The binder covers an open face of β-sheet on its target, a lipoprotein SmpA/OmlA domain-containing protein from Nitrospinaceae. This face offers a hydrophobic patch of methionine, valine and leucine, along with acidic, basic and polar side chains. The binder is a helical miniprotein of 91 residues.

Target sequence: MTIKGFNIAGVLFLFFLSGCGTVGQNFDSSQVNSIQSNVTNQTEILDKFGPPYKEGIENGQVMWTYQFDQWNALGPAKSKDMVILFDEKNVVRAYRYTTSEPE

Starting binder sequence: SLKANRLAERVDREINKYAEKGIDAFLEFMKEVVREMKEIAKGDVSEDDVDMFIVVFRTLVNRARRLPGFKEELLKDIIEEYAEIMKEANQ

In silico complex, binder last:
């Protein structure tokens, strides 16, 4: 067997390494419309979307951030962002979801 | 309140447009949003209004940090003005 097969495999390997990049963790954005302020609790958010990319405190309240960026050398980047603010009983007070792409 | 909801809806509609224009245009958009928050806060602000400001502002900051040319010092004055609005709103 010649090294021609090695060259093809090497080229494919390089494309996978250079052609795929992500930041954050992907999450199922199809369930965003099921979130209800003052009703949905933190456990339900975990069940729908998994653990957040970042957890913090804003104005004394727990805030979760979901963030997923995907890029490649040949196409436009994809970004999904969600921010959720919880009250002291871990119920959603407010949230915003934004995406760089149409639904 | 109705005014805070309208501001949040405007941000949802326009955020991608200004992000596509670049960091300088996006920062001016953020300043416009903070100015509107300040105008809303001149009246009585509810806890719901404060919570809405929090998620709207964080959404803008999160997007700005991912734009080409972003540097943390670019947000300094905007964050300071926002912080003053929020300090007064919690009194």
């Amino acid at each position: 067997m010649t090294i021609k097969g090695f060259n093809i495999a090497g080229v494919l390997f390089l494309f996978f390494l250079s052609g795929c990049g992500t930041v954050g963790q992907n999450f199922d954005s199809s369930q965003v419309n099921s979130i209800q302020s003052n009703v949905t609790n933190q456990t339900e958010i975990l069940d729908k979307f998994g653990p957040p990319y970042k957890e913090g405190i804003e104005n004394g309240q727990v805030m979760w951030t979901y963030q997923f960026d995907q890029w490649n050398a040949l196409g436009p980047a994809k970004s999904k962002d969600m921010v959720i603010l919880f009250d002291e009983k871990n119920v959603v007070r407010a949230y915003r979801y934004t995406t760089s792409e149409p639904e | 309140s109705l005014k805070a909801n309208r501001l949040a809806e405007r941000v949802d509609r326009e955020i991608n447009k200004y992000a596509e224009k670049g960091i300088d245009a996006f920062l001016e958009f953020m300043k416009e949003v903070v100015r509107e928050m300040k105008e809303i806060a001149k009246g009585d602000v509810s806890e719901d209004d404060v919570d809405m400001f929090i998620v709207v502002f964080r959404t803008l900051v999160n997007r700005a940090r991912r734009l080409p040319g972003f540097k943390e010092e670019l947000l300094k004055d905007i964050i300071e003005e926002y912080a003053e609005i929020m300090k007064e709103a919690n009194q």

Every structure and binding change here comes from a computational prediction, and none has been measured. Each step alters the running best, initially the starting binder, and is judged against it. Substitutions are always in the binder.

Step 1 makes N62I and R63K in helix 3. N62 only grazes target T65 and V83, while R63 forms a salt bridge with target D81. The predicted verdict is reduced binding, and the pair is dropped. I62 makes only faint contacts, and K63 hydrogen bonds to target S79 instead of pairing with D81. The lost bridge is a likely cause, though the two substitutions cannot be separated.

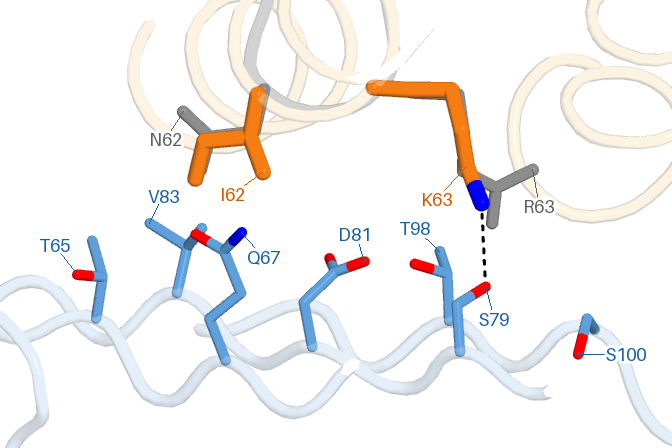
R63K and N62I near target T65, S79, D81 and V83, with old side chains gray, new ones orange and target residues blue. Dashes in these pictures mark polar contacts in a single prediction; the description keeps to bonds found in a majority of the models.

Step 2 makes R66K in helix 3, where the arginine lies against target Q67 and bridges to target D69 and D81. The modelled interaction suffers badly. The variant cannot be placed on the target with confidence, so its contacts are unknown. Lysine keeps the charge, which suggests that arginine's broad guanidinium group matters for spanning the two carboxylates.

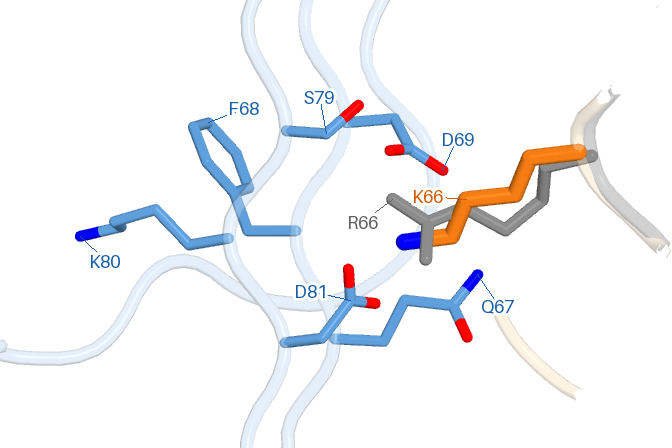
R66K, laid onto the earlier design's pose, near target Q67, D69 and D81.

Step 3 makes V55I in helix 3, where the valine nestles against target V83, A94, Y95 and R96. With this substitution, the complex is expected to be far less stable. No reliable bound arrangement emerges. Isoleucine adds just one carbon, so the site may be too snug for anything larger than valine.

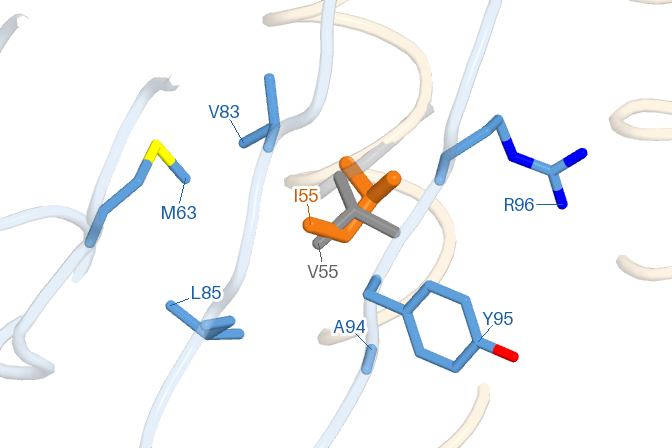
V55I among target V83, A94, Y95 and R96.

Step 4 combines R6E in helix 1 with R58A in helix 3. R6 has no lasting contact with the target, while R58 bridges to target E58 and rests on target M63 and V83. The pair is predicted to help binding and enters the running best. E6 also makes no lasting contact, and A58 keeps only the packing on M63. A small nonpolar residue may suit this patch better than a bulky charged one, but R6E or the shift in net charge could also be responsible.

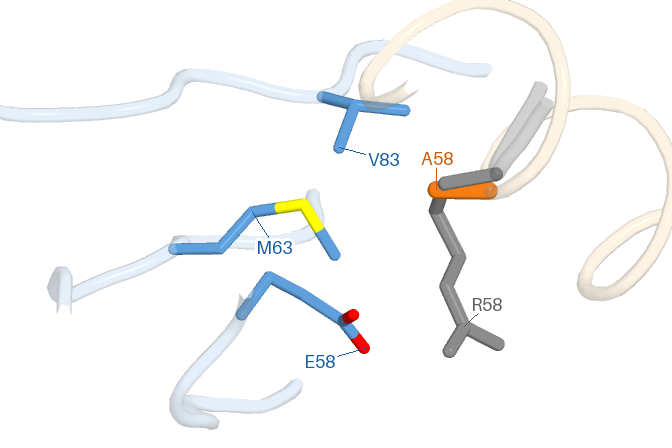
R58A beside target E58, M63 and V83.

Step 5 makes N16D in helix 1 and T59S in helix 3. N16 hydrogen bonds to the backbone of target T99, and T59 brushes target V83, R96 and T98. The variant's predicted grip loosens sharply. D16 sits against target S100 without the backbone bond, and S59 no longer reaches T98. Aspartate lacks asparagine's hydrogen bond donor, a plausible cause, although T59S may contribute.

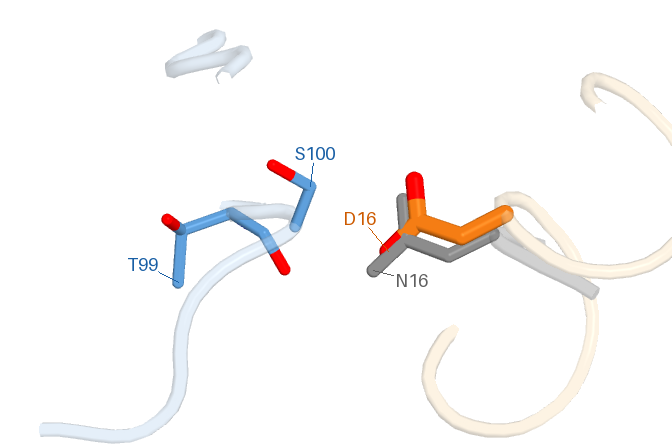
N16D next to target T99 and S100.

Step 6 makes I54R and R66Q in helix 3. I54 lies against target E58, N59 and L85, and R66 pairs with target D69 and D81. Should both be made, recognition is predicted to deteriorate greatly. R54 keeps E58 and L85 as neighbours but forms no salt bridge, and Q66 retains only its packing on target Q67. Lost ion pairs and a charge beside leucine probably outweigh a new hydrogen bond from binder N62 to target T65.

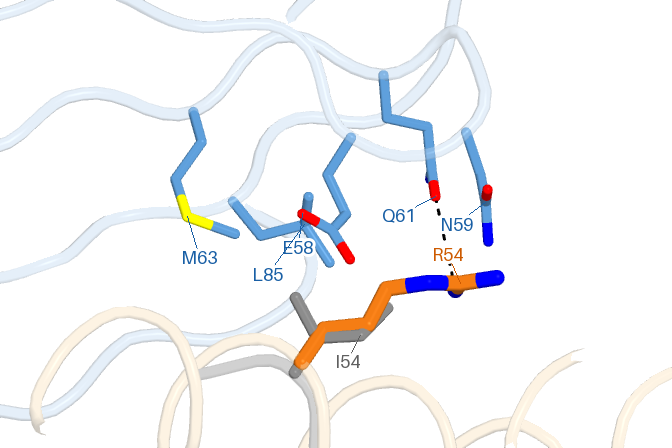
I54R near target E58, N59 and L85.

Step 7 makes I79Q in helix 4, at a position with no persistent target contact. The computed verdict is improved binding, and Q79 is carried forward with E6 and A58. The glutamine is also away from the interface, and a salt bridge between binder E47 and target R93 disappears. The contacts do not explain this gain.

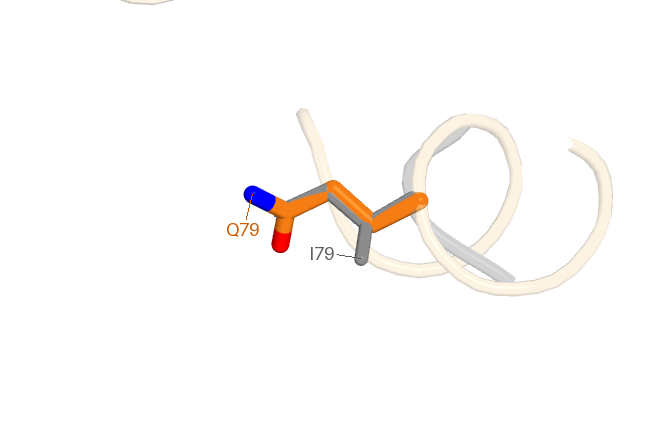
I79Q, with no target residue near enough to draw.

Step 8 pairs N16D with R63L, replacing the residues that bond to the target's T99 backbone and D81 side chain. The predicted interaction suffers heavily. D16 only skims target T99 and S100, and L63 loses steady contact. Binder V56 and T59 settle against target R96 and binder E47 regains target R93, while binder V55 slips off target Y95. The new contacts apparently cannot replace the polar ones removed. Both N16D variants fare poorly, but neither isolates it.

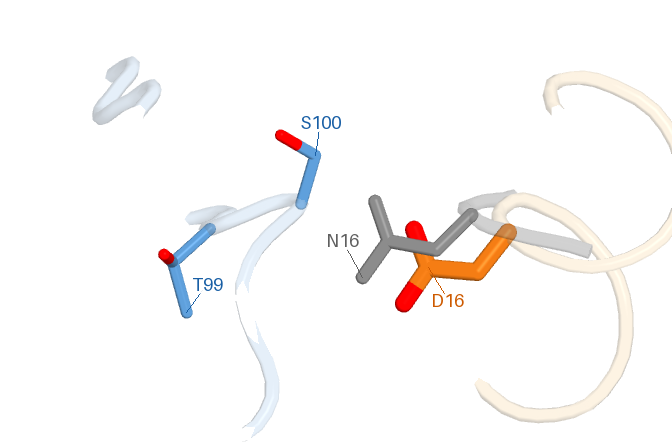
N16D alongside target T99 and S100.

Step 9 makes R65Q in helix 3, where the arginine sits near another positive charge, target K54. If the binder acquires it, the complex is expected to be about as stable as before, so the running best stands. Q65 lightly touches K54, binder N62 gains a hydrogen bond to that lysine, and binder V55 loses target Y95. The repulsion may be weak, or its relief offset by the lost packing.

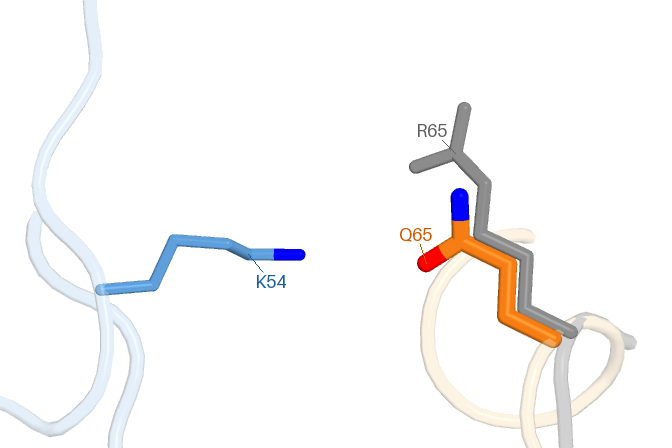
R65Q beside target K54.

Step 10 makes R66Q alone, replacing the partner of target Q67, D69 and D81. In the prediction, this hurts binding. Q66 rests on Q67 and D69 but, being neutral, forms no salt bridges, which is the likely cost. Binder E47 again pairs with target R93, and binder V55 loses target Y95. The drop is smaller than in step 6, hinting that I54R did harm of its own, though the running best has since changed.

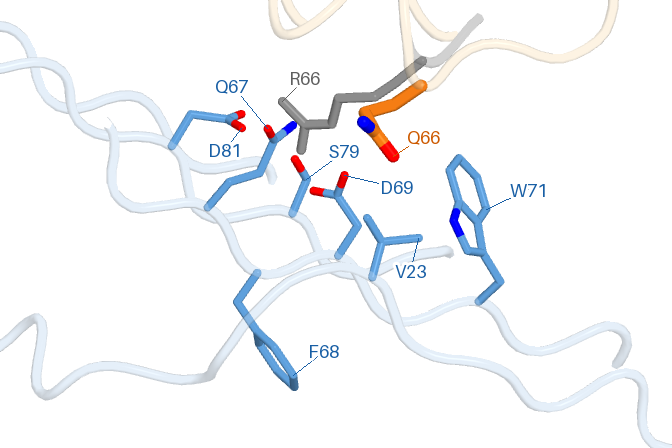
R66Q facing target Q67, D69 and D81.

Step 11 makes R63P and R66S, replacing both arginines that bridge to target D81, one of which also holds target D69. The modelled grip loosens. P63 scarcely reaches D81, while S66 touches and hydrogen bonds to D69. Binder E47, V56 and A58 gain contacts with target R93, R96 and V83 respectively, and binder V55 loses target Y95. The missing bridges probably matter, and proline can strain a helix. The contacts leave unclear why this costs less than R66K did.

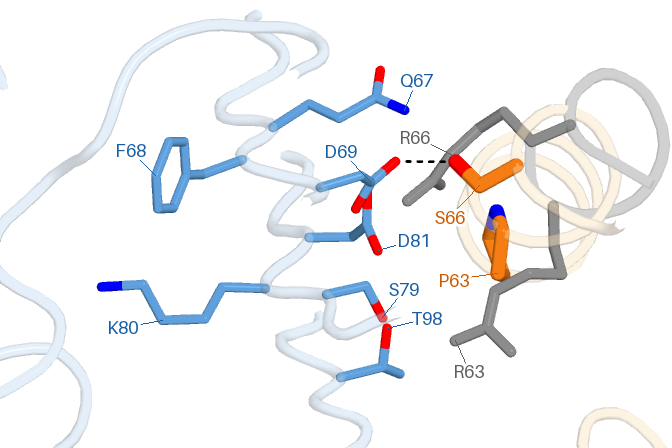
R66S and R63P near target Q67, D69 and D81.

Step 12 makes M52Q in helix 3, where the methionine just brushes target R96. Recognition is predicted to continue essentially unaltered, and the substitution is not kept. Q52 hydrogen bonds to R96 and binder E47 bridges to target R93, but binder V55 loses target Y95. A new hydrogen bond may earn little when it merely replaces one to water.

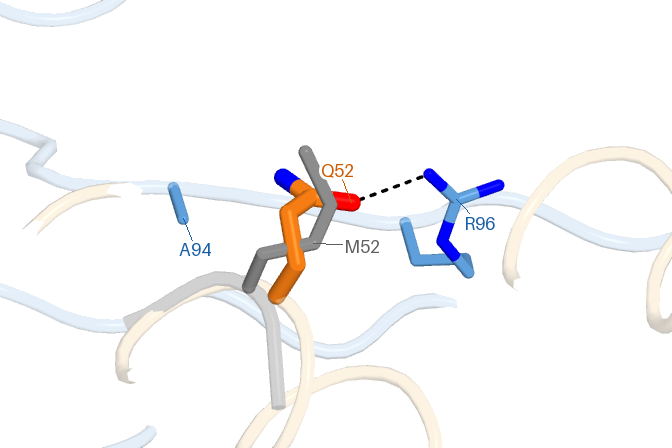
M52Q beside target A94 and R96.

Step 13 makes D12N in helix 1 and D51K in helix 3. D12 bridges to target R96, while D51 bridges to target R93 and lies against target L85. With both, the complex is expected to be much less stable. N12 bonds to the backbone of target Y97 and touches target T98, while K51 bonds to the backbone of R93 and rests on it and target A94. Binder E9 picks up R96. Losing both original bridges and putting a positive charge beside R93 probably explains the drop.

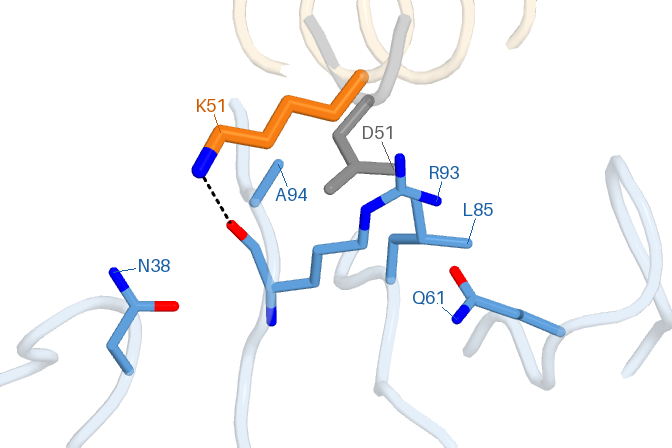
D51K near target L85, R93 and A94.

Step 14 makes I54L and V56T in helix 3. I54 contacts target E58, N59 and L85, and V56 grazes target R96. The pair helps computed binding and joins the running best. L54 keeps N59 and L85 but leaves E58, T56 still only grazes R96, and binder D12 gains packing on target T98. Leucine stays nonpolar, unlike the arginine tried here, and may fit better, but either substitution could supply the gain.

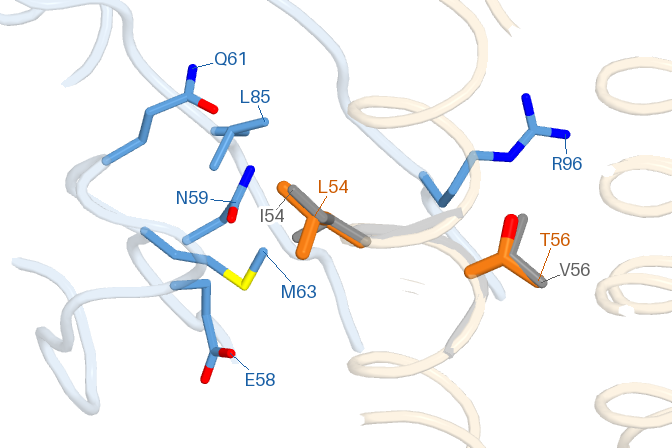
I54L and V56T with target E58, N59, L85 and R96.

Step 15 makes E9D in helix 1 and E47K in helix 3. In the running best, these glutamates make only glancing contact with target R96 and R93, respectively. The predicted grip neither tightens nor loosens appreciably, and the pair is set aside. D9 bridges to R96, and K47 hydrogen bonds to target Q61. Both target arginines already have acidic partners, which may make these positions less important.

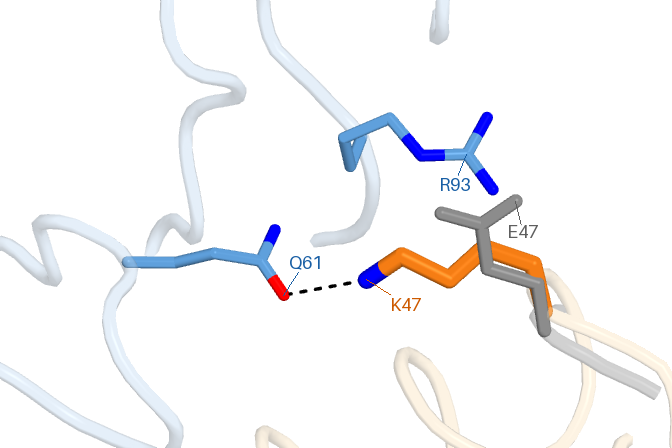
E47K near target Q61 and R93.

Step 16 makes D48E and D51E in helix 3, where both aspartates bridge to target R93. Recognition is expected to continue much as before, so neither is kept. Both glutamates preserve the bridges, and E51 still touches target L85 while adding a hydrogen bond to target Q61. Charge seems to matter more here than side chain length.

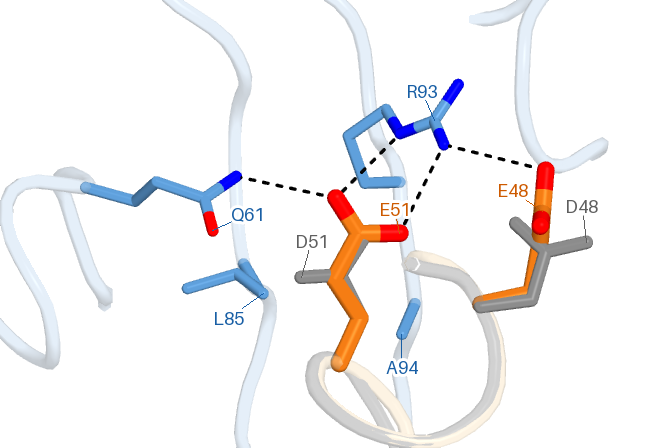
D51E and D48E around target Q61, L85 and R93.

The overall best design comes from step 14. It carries R6E, I54L, V56T, R58A and I79Q, has a confidently modelled interface, and is predicted to bind far better than the starting binder.

Final binder sequence: SLKANELAERVDREINKYAEKGIDAFLEFMKEVVREMKEIAKGDVSEDDVDMFLVTFATLVNRARRLPGFKEELLKDIQEEYAEIMKEANQ

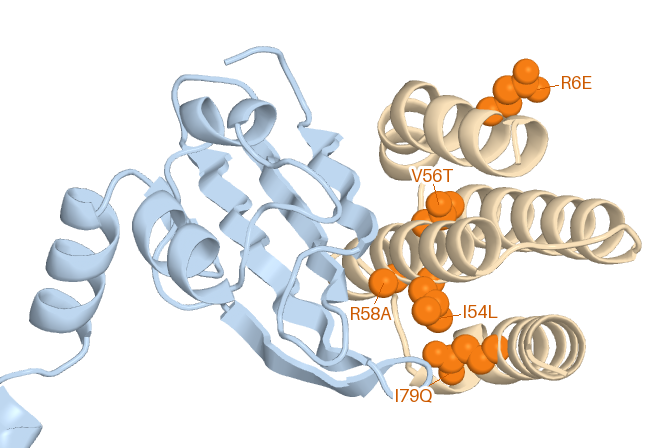
The whole final complex, with the target pale blue, the binder pale orange and side chains that differ from the start as orange spheres.

The predictions favor a closely fitted nonpolar centre on the binder: valine at 55 against target V83 and A94 through R96, leucine at 54 on target L85, and alanine at 58 on target M63, although the last two arrived with companion substitutions. Around it, they favor binder arginines at 63 and 66 for target D81 and D69, either acidic residue at 48 and 51 for target R93, aspartate at 12 for target R96, and asparagine at 16 for the target's T99 backbone. Away from the interface, they prefer glutamine at binder position 79, for no evident reason.

Extra polar contacts from binder positions 9, 47 and 52 bring little predicted benefit. The clearest things to avoid are enlarging binder V55 and replacing binder R66, even with lysine. Paired substitutions also argue against replacing binder R63, or giving the binder aspartate at 16 or a positive charge at 51 or 54.